# Changing a nanobody against an archaeal Roadblock/LAMTOR2 protein

The target is a Roadblock/LAMTOR2 domain-containing protein from Archaea.

Target sequence: MLTRLLSNIDGVKACLLSREGEIVGGYGDGNITLFHQAMKMASDLKFGTVEEMWFEGNLTTVVATIRGGSSLWLTSDVLPVGRLSHEARSLRPIIEDLIEV

Starting nanobody, numbered sequentially along the chain: QVQLVESGGGLVQAGGSLRLSCAASGSTSGIYAMGWYRQAPGKQRELVAAIYNDGRTDYGDFVKGRFTISRGNAKNTVYLQMNSLSVEDTAVYYCAAAKVVGRGVTLHYWGQGTQVTVSS

Structure prediction before any mutation:
């Protein structure tokens, strides 16, 4: 179920679901340590719950938080961050329904 | 857009010291943390040090008191003092900045990187 949902997204080089620091589904490469470190940087600044983190560089990555301590990663070399953010927001409720057992 | 300019890398003998500098310019409003990451060949990029607007700091476990991050007097400038360097510290060191760009959304930038090479 998750494998089909997280496969072959047009323009998306990597789509990964992580849970408790481990990749549990999707395709492509990701840097889980980088996400954890970036979230730690954000946690004490009192600007509310971090919903998304955007990474700009040679590749664009959006990391969206998922209920239950999971995260969804979308990486592209062609899509802009806003498009990736839209894709992540579209997938979040579907993924949350699948992992709510 | 935020531009990050690193300097201070180079070749140093084991046991030696280097001081890295980074300045952020451009759309710097909302930066809440600056810091340094490193990436050695074949490895993933990892946190070296971060400093927050309130002065708190974090270090990667491998630092073990050898490195110190600090702010400069210039706006959005940070330094990394690296002492007791070993061959295992050889990597490209990237300045990084994190800022808030929306409700619940953060944006993370990288500099171009500066090479640090530690010879035995």

All structures and binding outcomes here are computed predictions, and none comes from an experiment.

## CDR3 and neighboring contacts

Round 1 changes the binder's glycine 104 to tyrosine and leucine 107 to valine, and the short version is likely no difference in binding. Tyr104 keeps glycine's backbone hydrogen bonds to target Glu51 and Glu52 and adds packing against target Thr49 and Glu51. Val107 still meets target Trp54 but no longer reaches Glu56. The parent, meaning the best design so far, remains the starting nanobody.

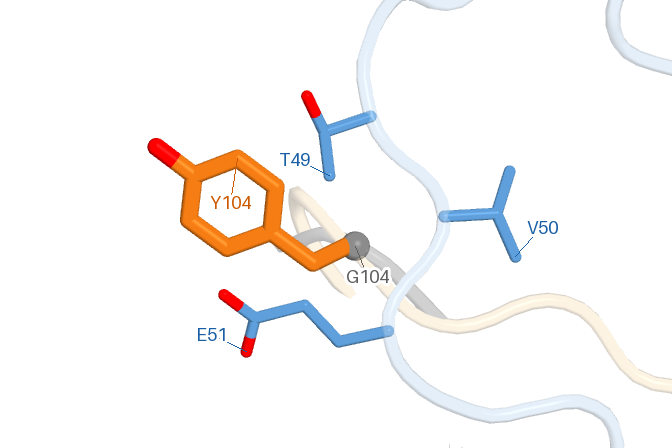
Glycine 104 to tyrosine, with the old residue gray, the new one orange, and target Thr49, Val50 and Glu51 blue. Dashes in these pictures mark polar contacts in a single prediction; the text follows the consensus of the predictions, so the two can differ.

In round 2, the binder is changed by tyrosine 52 to phenylalanine and threonine 106 to isoleucine. What follows for predicted binding is no net effect, and the parent stays. Phe52 lies against target Met41 and Leu45 as tyrosine does, suggesting that the hydroxyl is dispensable. Ile106 reaches beyond target Phe47 to Val50 and Met53, though this added hydrophobic contact brings the pair no evident benefit.

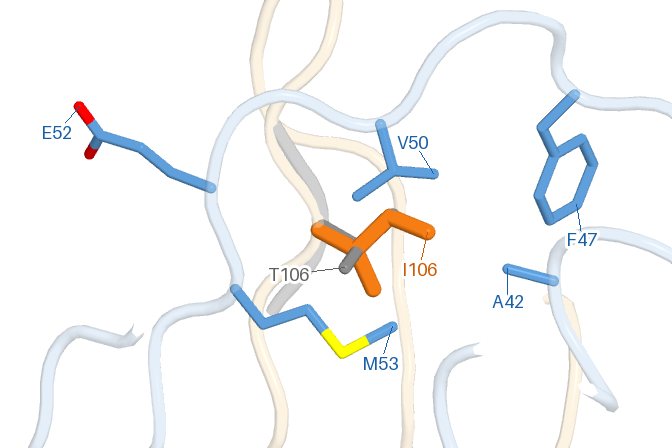
Threonine 106 to isoleucine, beside target Phe47, Val50 and Met53.

With histidine 108 to phenylalanine in round 3, affinity will probably decrease sharply, so the change is dropped. His108 pairs its backbone with target strand residues Trp54 and Glu56 and rests against Phe55. The variant cannot be placed reliably on the target, so its contacts offer no explanation.

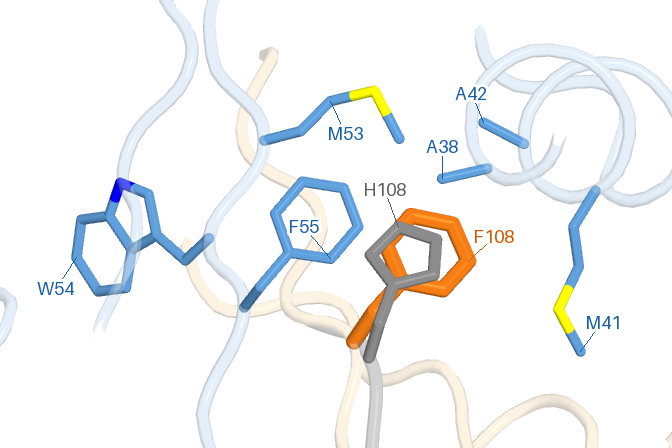
Histidine 108 to phenylalanine, near target Ala38, Met41 and Phe55.

Round 4's mutant, threonine 106 to glycine, is classified by prediction as affinity-reducing and is set aside. The backbone hydrogen bonds to target Glu52 and Trp54 survive, but no side chain remains to cover target Phe47. Lost packing is a plausible cause, as is glycine's flexibility, which makes an ordered strand costlier to form.

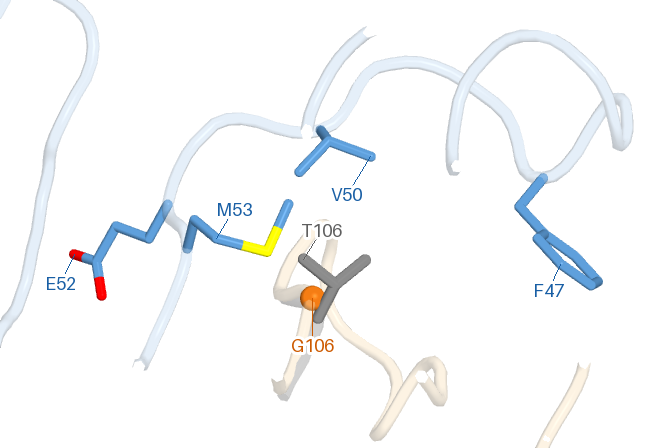
Threonine 106 to glycine, beside target Phe47, Glu52 and Met53.

After glycine 102 to arginine in round 5, the binder is expected to match the parent in affinity. Gly102 has no lasting contact, whereas Arg102 leans on target Trp54 and brings its positive charge near target Arg89. Repulsion may cancel the benefit of packing. The parent keeps its glycine.

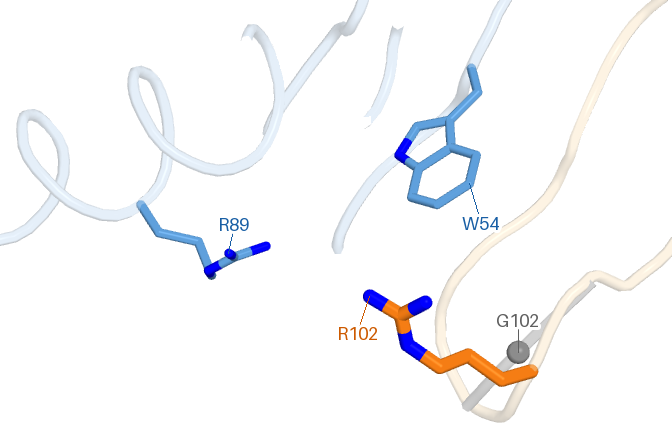
Glycine 102 to arginine, with target Trp54 and Arg89.

What happens with leucine 107 to alanine, in round 6, is that predicted binding goes up, and this variant becomes the parent. Leu107 spans target Trp54 and Glu56, while Ala107 touches only the tryptophan. A small side chain may let the paired strands settle together without holding a greasy group against charged glutamate. Valine also gives up that glutamate contact in round 1, with no gain for its pair, so size may matter more.

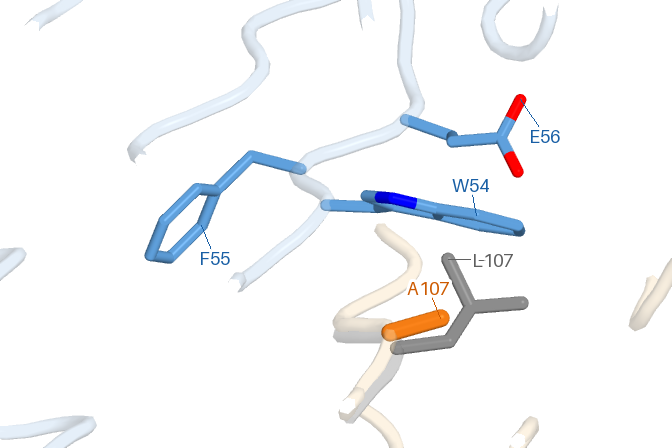
Leucine 107 to alanine, opposite target Trp54, Phe55 and Glu56.

## The target's helix and adjoining strand

Round 7 tries histidine 108 to phenylalanine on the new parent. In short, binding is likely much worse, and histidine stays. Phe108 retains the backbone bonds and the contacts with target Ala38 and Phe55. It also reaches target Met41, which loses touch with binder Tyr32. The larger, nonpolar ring may fit poorly where the target's helix meets its strand.

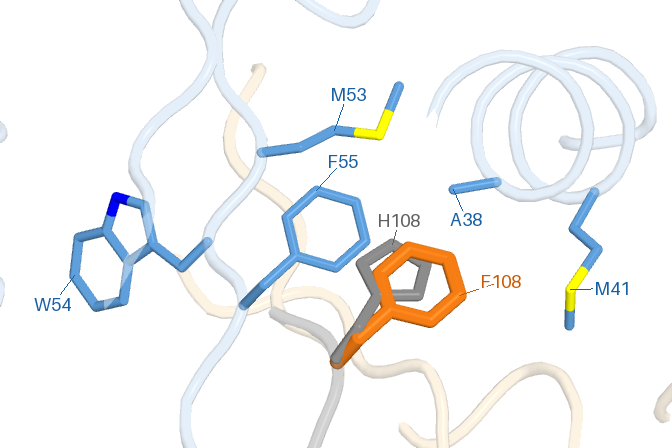
Histidine 108 to phenylalanine, among target Ala38, Met41, Met53 and Phe55.

Round 8 alters the binder by arginine 56 to asparagine and histidine 108 to phenylalanine. Severe impairment of modelled binding follows, and neither is kept. Asn56 lacks arginine's hydrogen bond to the backbone of target Asp44. Phe108 leaves target Ala38 for Met41, Ala42, Leu45 and Met53, and loses its backbone bond to target Glu56. Binder Tyr32, Ala33 and Tyr52 all part from target Met41. Since phenylalanine alone is so damaging, the cost of Asn56 is unknown.

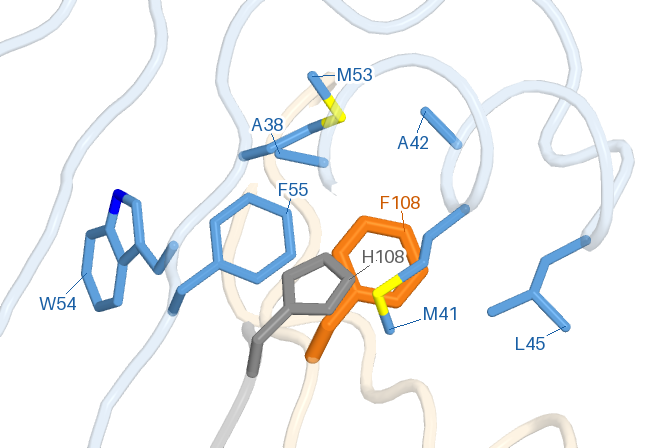
Histidine 108 to phenylalanine, with target Met41, Ala42, Leu45, Met53 and Phe55.

Given aspartate 58 to tyrosine and valine 100 to phenylalanine in round 9, affinity will probably stay put. Asp58's salt bridge to target Lys40 gives way to a glancing contact, while Phe100 takes over valine's place against target Phe47. Either the salt bridge contributes little or other adjustments offset its loss. The parent is unchanged.

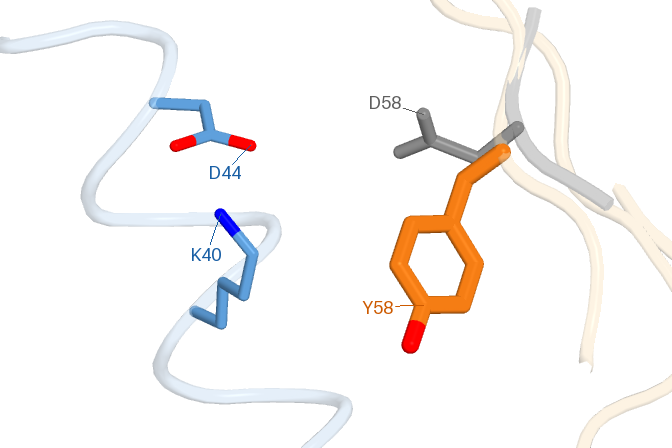
Aspartate 58 to tyrosine, near target Lys40 and Asp44.

The mutant in round 10, tyrosine 52 to valine, is predicted to be affinity-reducing and is discarded. Tyr52 rests on target Met41 in this parent, whereas Val52 meets target Leu45 instead. A short, branched side chain probably covers this hydrophobic face of the helix less well.

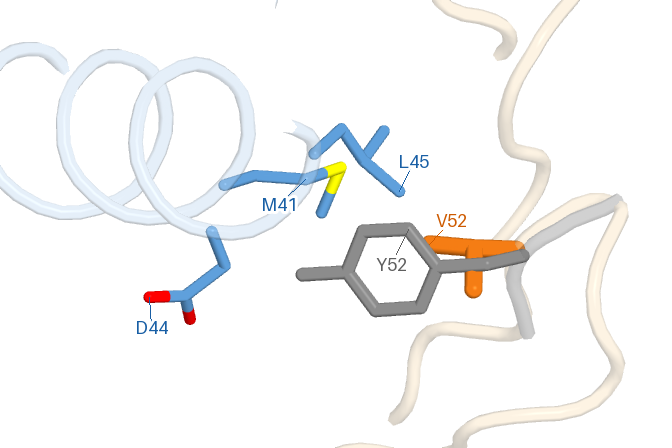
Tyrosine 52 to valine, facing target Met41, Asp44 and Leu45.

After histidine 108 to valine in round 11, the binder shows a large computed loss in affinity relative to the parent, which stands. Val108 preserves the backbone bonds and the contact with target Phe55 but falls short of target Ala38. Strand pairing alone appears insufficient, and valine may leave the space beside the helix underfilled.

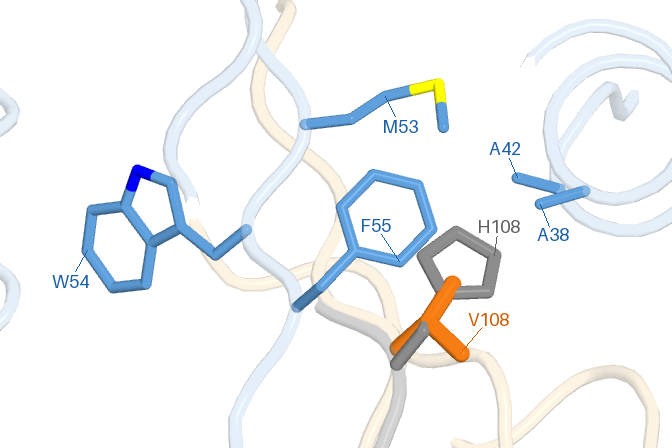
Histidine 108 to valine, near target Ala38, Met53 and Phe55.

With alanine 50 to lysine and tyrosine 52 to histidine in round 12, predicted binding goes far down, and both are dropped. In the parent, Ala50 grazes target Met41 and Tyr52 sits against it. The variant has no dependable modelled position. Charged or polar groups may be unwelcome beside this methionine, but neither change can be singled out.

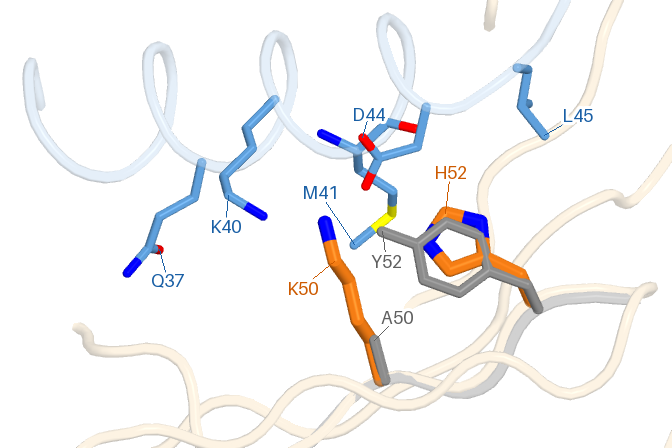
Alanine 50 to lysine and tyrosine 52 to histidine, overlaid on the parent's pose near target Lys40, Met41 and Leu45.

The short version for round 13, histidine 108 to leucine, is likely worse binding, so the parent holds. Leu108 keeps the strand pairing and target Phe55 but loses target Ala38. Its penalty is milder than that of valine or phenylalanine. Since hydrophobic replacements of different sizes all fall behind, histidine's particular shape or polarity seems to matter.

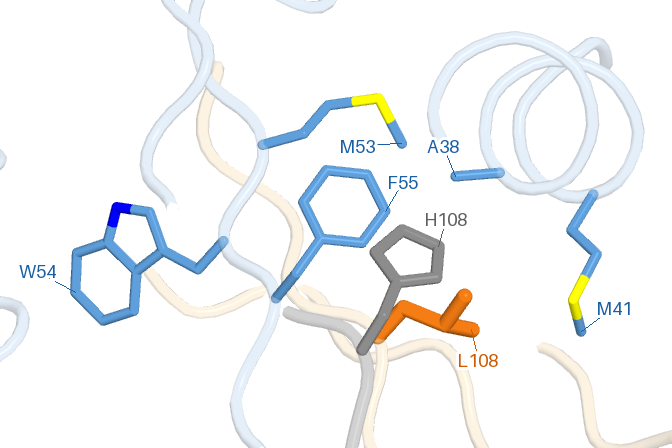
Histidine 108 to leucine, beside target Ala38, Met41 and Phe55.

## CDR1 and the flanks of the CDR3 strand

In round 14, the binder is changed by valine 101 to threonine and tyrosine 109 to aspartate. The predicted consequence is heavy impairment of binding, and neither carries forward. In the parent, Val101 contacts target Trp54 and Tyr109 lies along target Glu56. No trustworthy arrangement emerges for the variant. Threonine may weaken the hydrophobic contact, or aspartate may repel the glutamate.

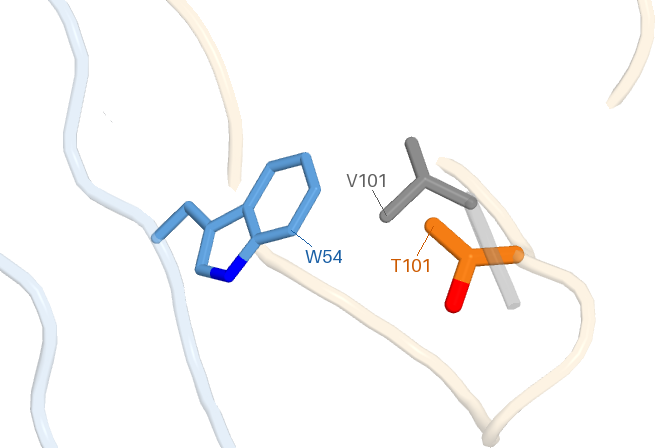
Valine 101 to threonine, overlaid on the parent's pose beside target Trp54.

With serine 29 to glycine and tyrosine 32 to glycine in round 15, affinity will probably increase, and both join the parent. Position 29 has no persistent target contact before or after. Tyr32 touches target Met41, Ala42 and Leu45, whereas Gly32 only brushes Leu45. The contacts do not explain the gain, although a more flexible, less bulky CDR1 might help neighboring loops settle.

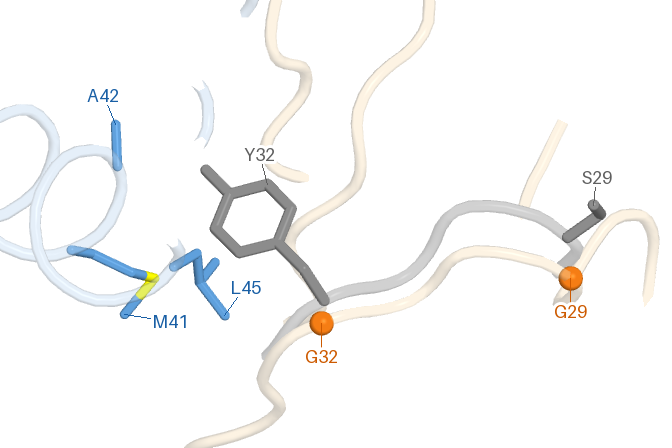
Serine 29 to glycine and tyrosine 32 to glycine, with target Met41, Ala42 and Leu45.

Round 16's mutant combines valine 100 to proline with threonine 106 to valine. Its predicted class is affinity-enhancing, making it the parent. Pro100 stays against target Phe47 and may stiffen the loop. Val106 replaces a hydroxyl with a methyl, keeps its backbone bonds and target Phe47, and adds target Met53. Either change could be responsible, though isoleucine also reaches that methionine in round 2 without a net gain. Meanwhile, binder Asp58 loses its salt bridge and Ala107 eases away from target Trp54.

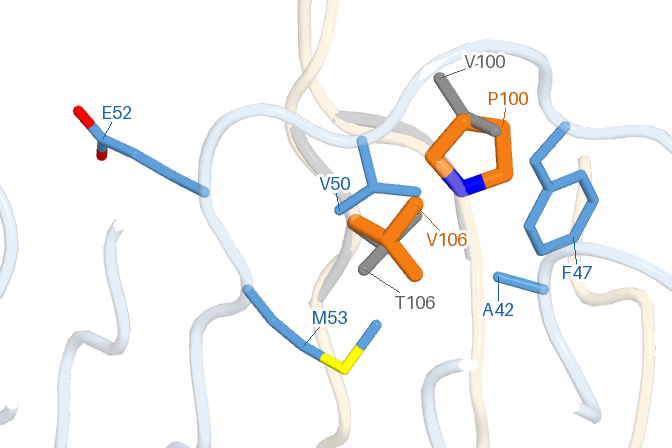
Valine 100 to proline and threonine 106 to valine, near target Phe47, Val50 and Met53.

After lysine 99 to arginine and tyrosine 109 to glycine in round 17, the binder is expected to lose much affinity against the parent, which is retained. Lys99 only skims target Phe47, while Tyr109 rests on target Glu56. The variant's placement is too uncertain to interpret. Round 14 also removes Tyr109, which hints that this ring matters, but neither round isolates it.

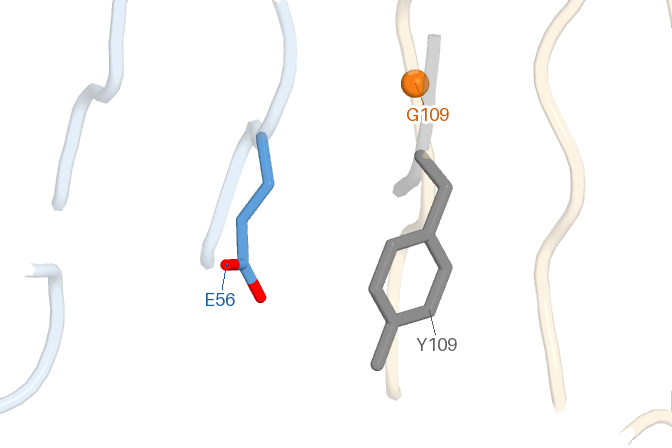
Tyrosine 109 to glycine, overlaid on the parent's pose beside target Glu56.

## Around target Trp54 and Leu45

What happens in round 18, with alanine 107 to isoleucine, is that modelled binding drops steeply, so alanine stays. Ala107 lightly touches target Trp54 and Glu56. Ile107 presses on the tryptophan, and binder Val101 loses its own contact there. Farther away, binder Gln44 and Arg45 lose their hydrogen bonds to target Gly30 and Asn31. Bulk at 107 appears to shift the binder across the interface.

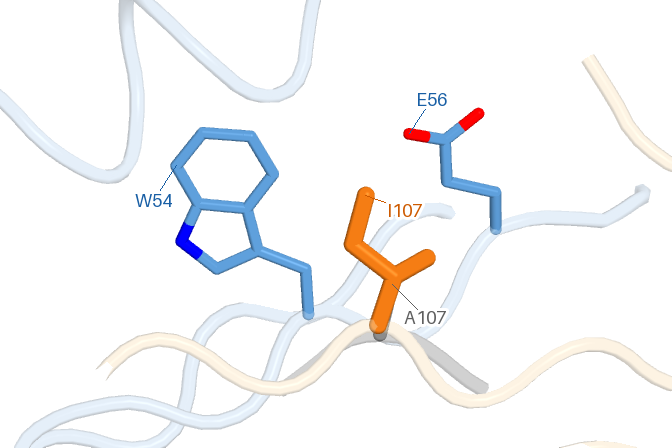
Alanine 107 to isoleucine, opposite target Trp54 and Glu56.

Round 19 changes tyrosine 52 to leucine and arginine 56 to lysine. In brief, binding is likely about the same, and the parent stays. Leu52 keeps target Leu45 but gives up Met41 and Asp44, and Lys56 loses arginine's faint contact with target Asp44. Losing the methionine contact is therefore unlikely to explain round 10 by itself, and leucine's greater length may supply coverage that valine cannot.

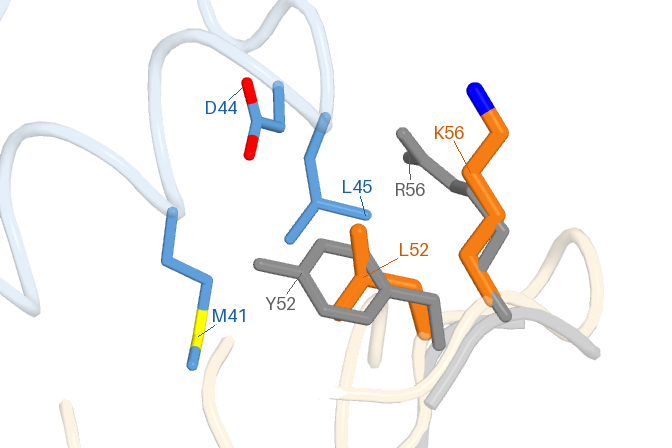
Tyrosine 52 to leucine and arginine 56 to lysine, facing target Met41, Asp44 and Leu45.

## The whole interface

The best design is the parent from round 16, predicted to bind far better than the start and modelled with a confident interface. It carries Gly29, Gly32, Pro100, Val106 and Ala107.

Final sequence: QVQLVESGGGLVQAGGSLRLSCAASGSTGGIGAMGWYRQAPGKQRELVAAIYNDGRTDYGDFVKGRFTISRGNAKNTVYLQMNSLSVEDTAVYYCAAAKPVGRGVVAHYWGQGTQVTVSS

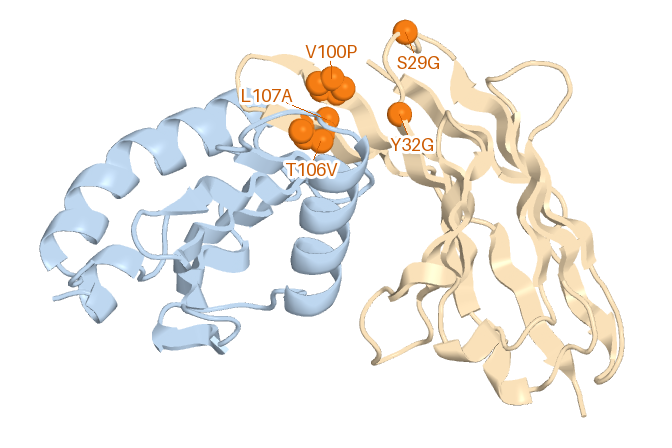
The final complex, with the target pale blue, the binder pale orange and side chains that differ from the start as orange spheres.

The predictions favor a CDR3 that pairs with the target's strand, using the backbones of binder Gly104, Val106, His108 and the adjoining Trp110 along target Glu51 to Glu56. Histidine is preferred at 108, against target Ala38, Met53 and Phe55. Position 106 benefits from a side chain that covers target Phe47, with valine doing best in company with Pro100. Position 107 is best kept small, beside the target Trp54 that binder Val101 and Val105 cover. Binder Tyr109 appears worth preserving.

On the target's helix, the predictions favor an aromatic residue or leucine at binder position 52, and the glycine pair in CDR1. Framework Tyr37 and Trp110 cover target Leu34, while binder Gln44 and Arg45 hold the nearby target loop.

They disfavor hydrophobic replacements for His108, isoleucine at 107, glycine at 106, valine at 52, and lysine at 50 combined with histidine at 52. Extra contacts alone are a poor guide, because on this target a smaller side chain can improve predicted binding.